Biochemist: The target is a phosphoesterase from Colwellia hornerae: MPKMKLAIYSDLHCEFETWAPPLQASHADVVILAGDIHIGTKGLIWARAHFKQPIIYVPGNHEYYRNNYQKLNKQLKEKANELNIHLLMDNSIIIDDVLFVGATLWTDFKLYDTQYNSQLAAQFDMSDYKSIRYNQGGKYRKLTPPDTTRMHIQSLQFIKTELIEKAHSKSVVITHHAPSKKSIPIGYEMSELSPAYASNLEQDIIEMKHYPMLWVHGL

The starting minibinder is: MPTPPPLVDDDDDDDEPDLEVQLLDEDGNPLPGVEPVRVRPPAPRLLSLSGAGSRGVAEVTIRQ

Predicted structure:
């Protein structure tokens, strides 16, 4: 009959205005941060400054703003190890017999079955593809929607495989981007950019041999 | 965020949810008019923290 309490936060955006959790947050057994906490490694620093318990951290898209994707991934891993934070970038951890699987996830841009046009709209209109640098073959360029589509495919495959290989009765998936059309806010169903925030993965989820009890996402 | 209704029933276990989800405001208080979601696995549950421009805050209880 033991219980595990999770305190879950996302989209705190401390790069715009700092925020402190309520005192009741200290009663949680595990803290989960589902992305867009702060820019760069500052979200990890913020997290350990406010919480003493085990922390699970999944980066969002805003962590990468004004950074190089590959360099920041290395810095995030190093800082998380230094601060004893469980950074879940296509990775997992078991805490008290609960499996946690995490990835930013991104999207496949297929929410409305218009992948090519949705990638073009995102390329022109979203800061993700203006403010994040990327290394390809020794050359610097900006991150592109095809890059994040490939990352999505890799992360989804990791999630599926990890749930099967670890075969836990209690499992939680944490992503930043949304896995379902149902997560699109009312009034945004007509937005041409919604495919950059959500993917339609419900069929993939129900077909998993070992599907999660809970899927948490931000944005 | 819309939440599915809680599932209720069969044996003793029907009154004891394996998962309880509570959306909160930034001060840690329950959001007005948003009821906690109580779920029995194995049905997967989606917890969306995306709101119209607000910080996502929730508390989840997992019974083991």
């Amino acid at each position: 009959m033991p219980k595990m309490k999770l305190a879950i936060y996302s989209d705190l955006h401390c790069e715009f205005e700092t925020w402190a959790p309520p005192l009741q947050a200290s009663h949680a057994d595990v803290v989960i941060l589902a992305g867009d906490i702060h820019i760069g490694t500052k979200g990890l620093i913020w997290a350990r400054a406010h919480f003493k318990q085990p922390i699970i951290y999944v980066p969002g898209n805003h962590e990468y703003y004004r950074n190089n994707y590959q360099k920041l991934n290395k810095q995030l891993k190093e800082k998380a190890n230094e601060l004893n934070i469980h950074l879940l970038m296509d990775n997992s951890i078991i805490i008290d017999d609960v499996l946690f699987v995490g990835a930013t996830l991104w999207t496949d841009f297929k929410l409305y079955d218009t992948q090519y046009n949705s990638q073009l709209a995102a390329q022109f209109d979203m800061s993700d593809y203006k403010s994040i640098r990327y290394n390809q073959g020794g050359k610097y360029r900006k991150l592109t929607p095809p890059d994040t589509t490939r990352m999505h495919i890799q992360s989804l495959q990791f999630i599926k495989t990890e749930l099967i290989e670890k075969a836990h009765s209690k499992s939680v998936v944490i992503t930043h981007h949304a896995p379902s059309k149902k997560s699109i806010p009312i009034g945004y169903e007509m937005s041409e950019l919604s495919p950059a925030y959500a993917s339609n993965l419900e069929q993939d989820i129900i077909e998993m041999k070992h599907y999660p009890m809970l899927w948490v996402h931000g944005l | 965020m819309p939440t599915p209704p809680p599932l209720v029933d069969d044996d003793d276990d029907d009154d004891e949810p394996d998962l309880e989800v509570q959306l909160l405001d930034e001060d840690g208080n329950p959001l007005p008019g948003v009821e906690p979601v109580r779920v029995r696995p194995p049905a997967p549950r989606l917890l969306s923290l995306s709101g119209a421009g607000s910080r996502g805050v929730a508390e989840v209880t997992i019974r083991q």

Structural biologist: Every structure and effect here comes from computational prediction, and none is confirmed by experiment.

Biochemist: What does the first round, Ala43Leu/Ile62Pro in the binder, do?

Structural biologist: The modelled interface deteriorates sharply, and the binder cannot be placed reliably. Its Ala43 only grazes the target, but Ile62 pairs backbones with target Met4 and rests against Leu6, Val98 and Met213. Proline lacks an amide hydrogen and could break that pairing, though either replacement may contribute.

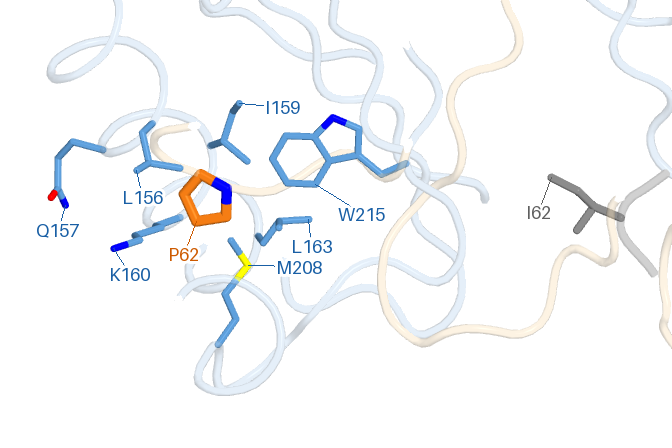
Binder Ile62Pro, overlaid on the parent pose near target Leu156, Ile159 and Trp215, with the old side chain gray, the new orange and target residues blue. Only one of the repeated predictions is pictured each time, with dashes for its possible hydrogen bonds; the text counts only contacts that most of the models share.

Biochemist: And Arg55Leu/Arg63Asp?

Structural biologist: It is predicted to be harmful, leaving the pose uncertain. Binder Arg55, in a loop, hydrogen-bonds to the backbone of target Leu12 and Glu17, which leucine's side chain cannot do. Asp63 would remove a like-charge pairing with target Lys3, but the combination still suffers.

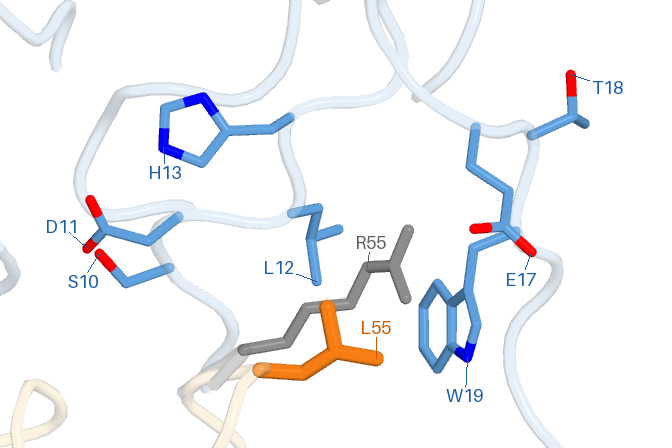
Binder Arg55Leu with target Leu12, Glu17 and Trp19.

Biochemist: What about Pro42Val/Arg63Leu?

Structural biologist: The modelled interface deteriorates, with no dependable placement. In the parent sequence, Pro42 and Arg63 make backbone hydrogen bonds to target Tyr211 and Lys170, respectively. I cannot tell which replacement is responsible.

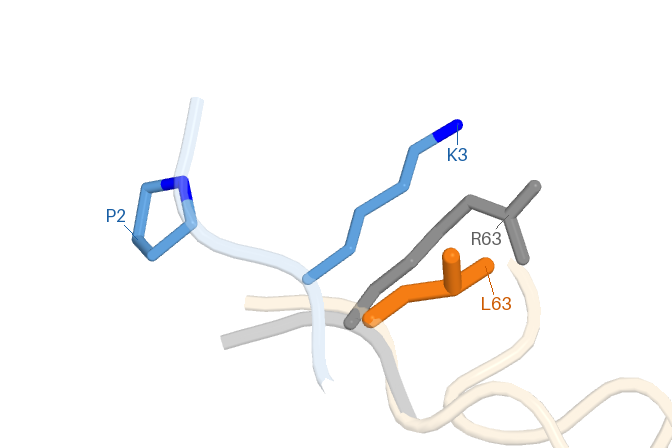
Binder Arg63Leu with target Pro2 and Lys3.

Biochemist: How does Leu46Met/Gly56Ile fare?

Structural biologist: It is predicted to be harmless, but is not kept. Binder Met46, in the fourth strand, retains target Trp215 and trades Pro179 and His217 for Ile205, remaining in largely hydrophobic company. Position 56 loses its backbone bond to target Ser10, at no evident net cost.

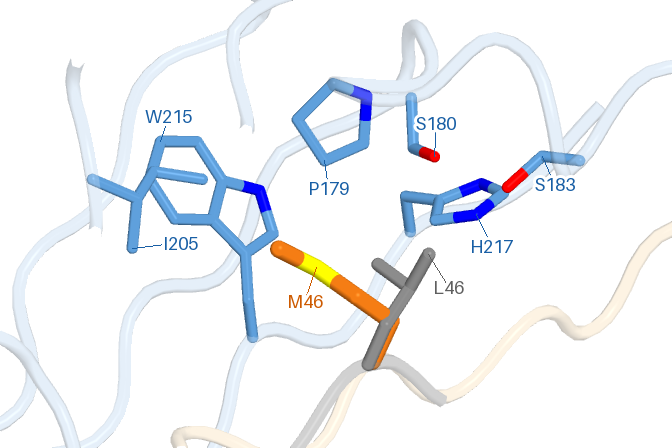
Binder Leu46Met with target Pro179, Ile205, Trp215 and His217.

Biochemist: Next is Glu26Phe/Gln64Ile.

Structural biologist: The modelled interface holds level, so the parent sequence stays. Binder Phe26 touches target Trp19, as glutamate does. At the binder's C-terminus, Ile64 gives up glutamine's hydrogen bond to the backbone of target Asp96 and adds contact with Lys3 and Met4.

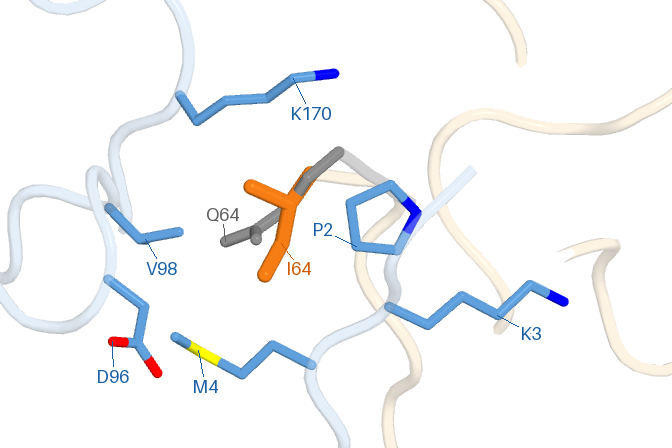
Binder Gln64Ile with target Pro2, Lys3, Met4 and Asp96.

Biochemist: And Glu26Gln/Gln64Leu?

Structural biologist: The modelled interface improves, and this becomes the parent sequence. Binder Gln26 makes a backbone hydrogen bond to target Trp19, while Leu64 covers target Pro2, Lys3 and Met4. Isoleucine reaches those same residues, so the difference could lie in leucine's shape or at position 26.

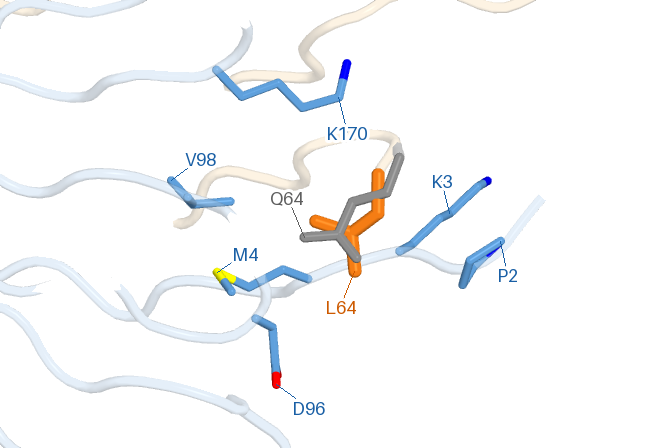
Binder Gln64Leu with target Pro2, Lys3, Met4 and Asp96.

Biochemist: What happens with Arg55Val/Leu64Tyr?

Structural biologist: This pair is predicted to be harmful. Binder Val55 keeps target Leu12 but loses Trp19 and both of arginine's hydrogen bonds. Tyr64 leaves target Lys3 and reaches Asp96, Val98 and Lys170. Losing arginine is a plausible cause, though tyrosine may share the blame.

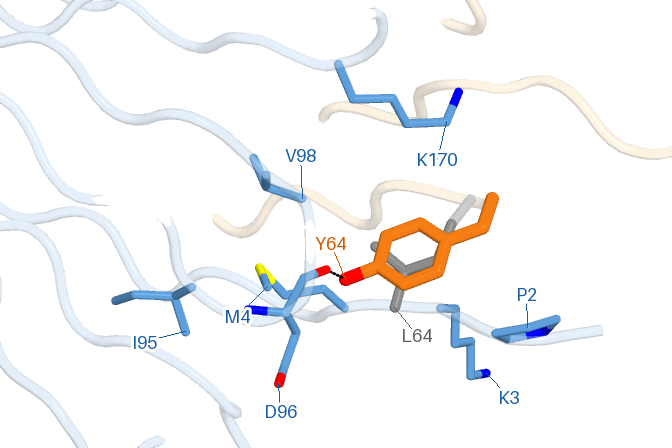
Binder Leu64Tyr with target Met4, Asp96, Val98 and Lys170.

Biochemist: How about Pro44Leu/Val60Ala?

Structural biologist: The modelled interface improves, and both carry forward. Binder Pro44 meets only target Tyr211, whereas leucine adds Ile206 and Pro212. In the fifth strand, Ala60 stays paired with target Leu6 but loses Ile8 and Leu214. This round cannot separate their contributions.

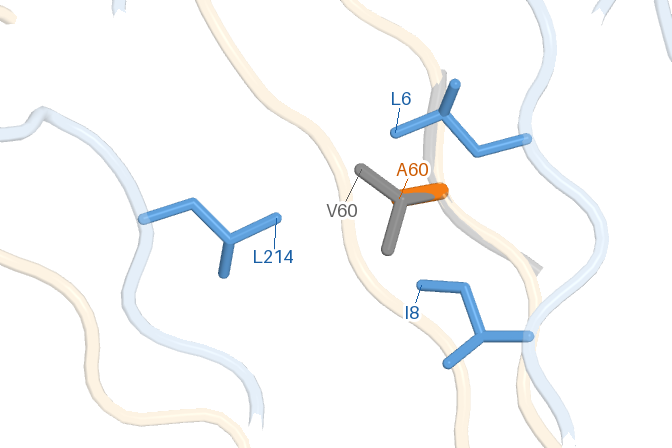
Binder Val60Ala with target Leu6, Ile8 and Leu214.

Biochemist: What does Leu49His/Ser50Val do to that parent sequence?

Structural biologist: The modelled interface deteriorates. Binder His49, in the loop after the fourth strand, gains hydrogen bonds to target Ser10, Asp11 and Leu219 but loses leucine's backbone bond to His217. Val50 swaps serine's hydrogen bond to target Ser183 for contact with Pro185. The new polar contacts apparently do not repay the losses.

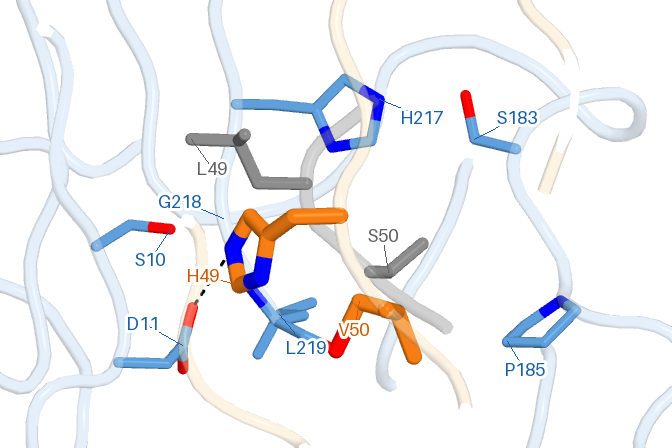
Binder Leu49His/Ser50Val with target Ser10, Asp11, Pro185 and His217.

Biochemist: And Leu44Lys alone?

Structural biologist: It is predicted to be harmless, and leucine stays. Binder Lys44 retains only target Tyr211, and neighbouring Arg45 loses its backbone bonds to target Met213 and Trp215. The contacts don't explain why so little changes.

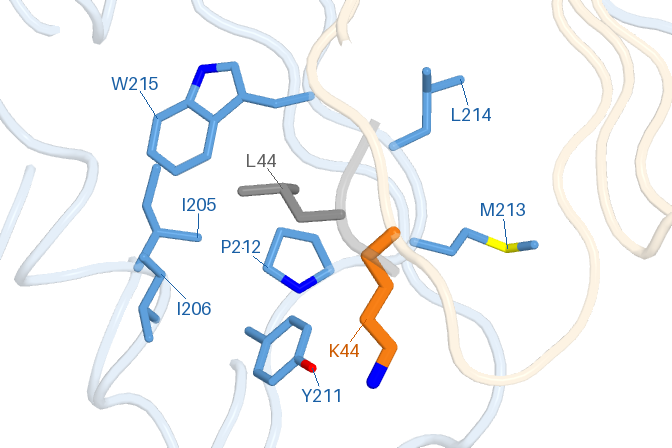
Binder Leu44Lys with target Ile206, Tyr211 and Pro212.

Biochemist: What comes of Gly28Asn/Leu49Ser?

Structural biologist: The modelled interface deteriorates badly. Binder Asn28 touches target Pro22 in place of glycine's backbone bond to Gln24. Ser49 makes no lasting contact, and adjacent Ser48 lets go of target His217. Both polar replacements of Leu49 accompany losses, suggesting that leucine steadies this loop, although neither comes alone.

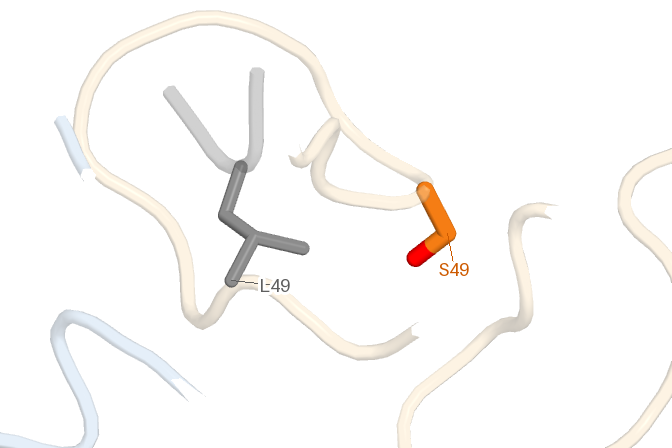
Binder Leu49Ser, with the old binder overlaid on the new pose and no target residue near enough to draw.

Biochemist: What about Leu19Lys?

Structural biologist: This single replacement is predicted to be very harmful, leaving no trustworthy pose. Binder Leu19, in the second strand, lies against target Met213 and Leu214. Burying a charge on that greasy surface is probably costly, and it might also disturb the binder's fold.

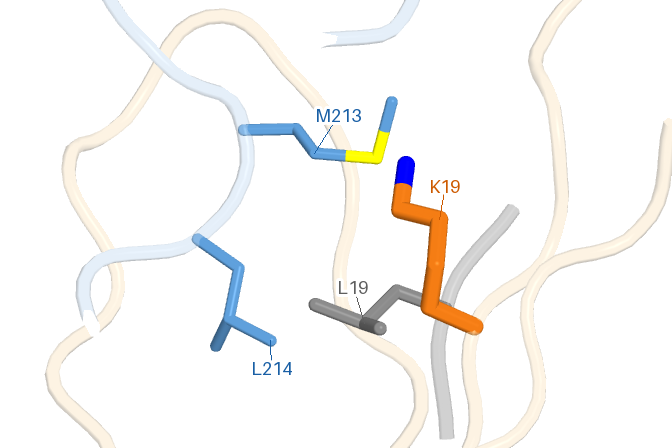
Binder Leu19Lys with target Met213 and Leu214.

Biochemist: And Pro5Ile?

Structural biologist: The modelled interface improves, giving a new parent sequence. Binder Pro5 has no consistent partner, while isoleucine meets target Lys182 and Ser183. Binder Leu7 and Val8 also gain contact with target Glu202 and Tyr211, respectively. Isoleucine favors extended backbones, which may help this first strand settle against the target.

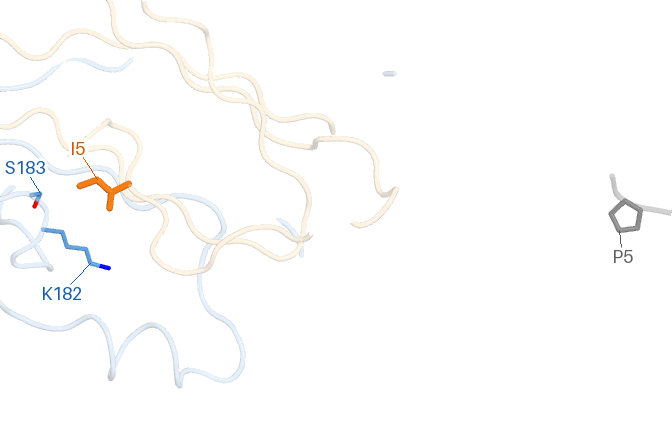
Binder Pro5Ile with target Lys182 and Ser183, the old binder overlaid on the new pose.

Biochemist: How does Val8Tyr/Ile62Trp turn out?

Structural biologist: The modelled interface deteriorates severely. Binder Tyr8 keeps target Tyr211 but loses Ile206. Trp62 retains isoleucine's partners and extends to target Lys170 and Val172. More contact need not mean a better fit, and either ring may be too bulky.

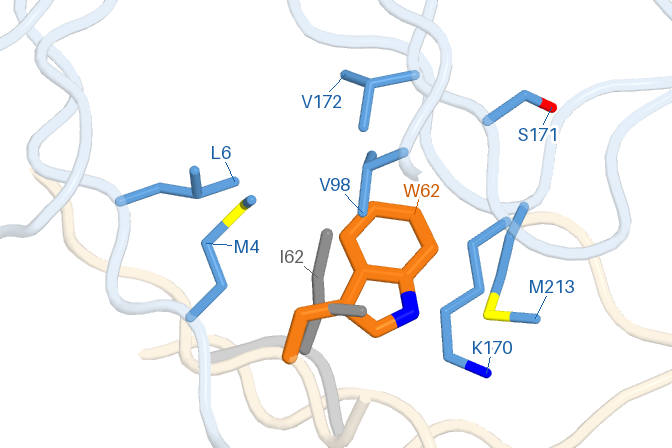
Binder Ile62Trp with target Met4, Leu6, Val98, Val172 and Met213.

Biochemist: What about Leu44Ser?

Structural biologist: It is predicted to be harmless, but is not adopted. Binder Ser44 keeps target Tyr211, loses Leu214 and hydrogen-bonds to the backbone of Pro212, perhaps offsetting the reduced hydrophobic contact.

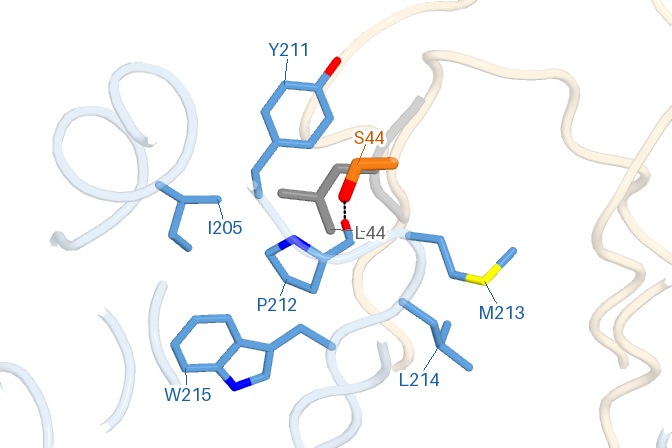
Binder Leu44Ser with target Tyr211, Pro212 and Leu214.

Biochemist: And Leu64Ala?

Structural biologist: That is predicted to be very harmful. Binder Ala64 preserves the backbone bond to target Pro2 but no longer reaches Lys3 or Met4. With nothing else replaced, this suggests the site needs a longer side chain.

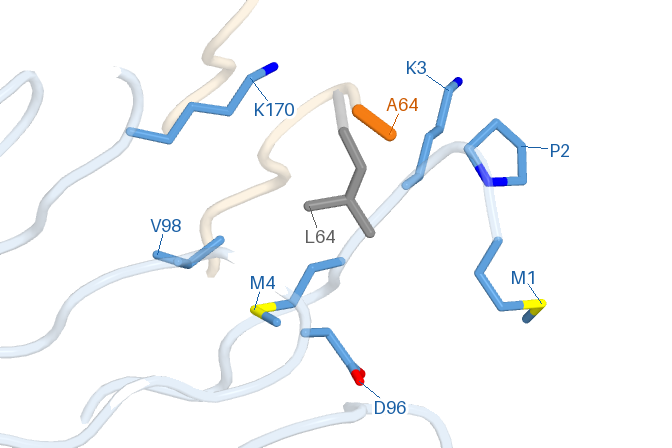
Binder Leu64Ala with target Pro2, Lys3 and Met4.

Biochemist: What does Pro4Leu do?

Structural biologist: It is predicted to be helpful and joins the parent sequence. Binder Pro4 has no regular contact, and leucine only brushes target Leu214, while binder Leu47 gains target Ile8. The benefit may be indirect, perhaps from freeing the first strand's backbone.

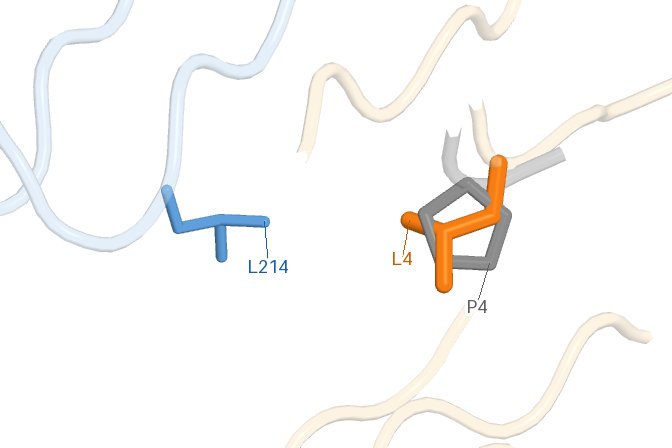
Binder Pro4Leu with target Leu214.

Biochemist: And Leu44Phe?

Structural biologist: The modelled interface is essentially unchanged, so leucine remains. Binder Phe44 exchanges target Leu214 for Ile205, Ile206 and Trp215. With lysine and serine also tolerated, this position seems undemanding.

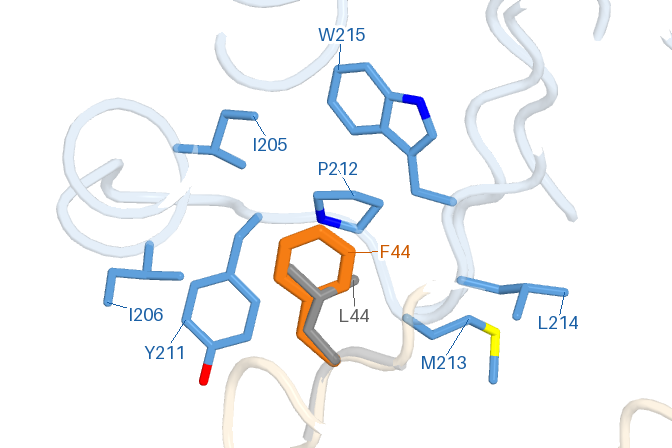
Binder Leu44Phe with target Ile205, Ile206, Tyr211 and Trp215.

Biochemist: Which design is best overall?

Structural biologist: The one carrying Pro4Leu/Pro5Ile/Glu26Gln/Pro44Leu/Val60Ala/Gln64Leu, whose modelled interface is confident and far better than the starting one: MPTLIPLVDDDDDDDEPDLEVQLLDQDGNPLPGVEPVRVRPPALRLLSLSGAGSRGVAEATIRL

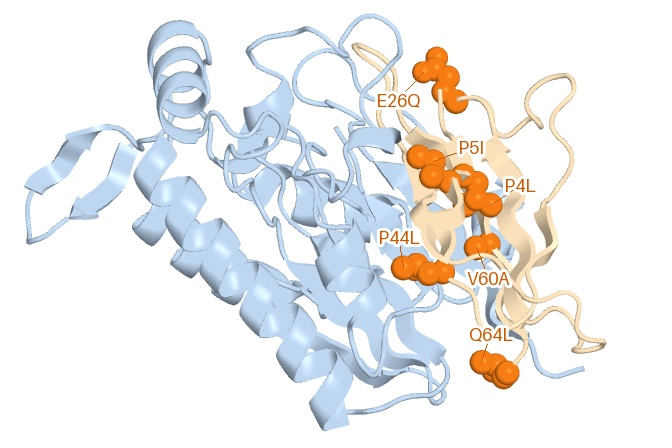
The final complex, with the target pale blue, the binder pale orange and side chains differing from the start as orange spheres.

Biochemist: What does this target want from a binder?

Structural biologist: The predictions favor backbone pairing along two target stretches: binder positions 45 to 49 with Met213 to His217, and binder positions 56 to 64 with Pro2 to Ser10. The clearest side-chain preferences are hydrophobic: binder Leu19 against target Leu214, Leu64 over target Pro2 to Met4, and non-proline aliphatic residues at binder positions 4 and 5.

Paired replacements suggest, less firmly, keeping binder Arg55 for its hydrogen bonds, Leu49 in its loop, and moderately sized Val8 and Ile62. Binder position 44 accepts varied chemistry. The predictions argue against lysine at 19 and alanine at 64, and caution against polar residues at 49, proline at 62, and large rings at 8 and 62 together.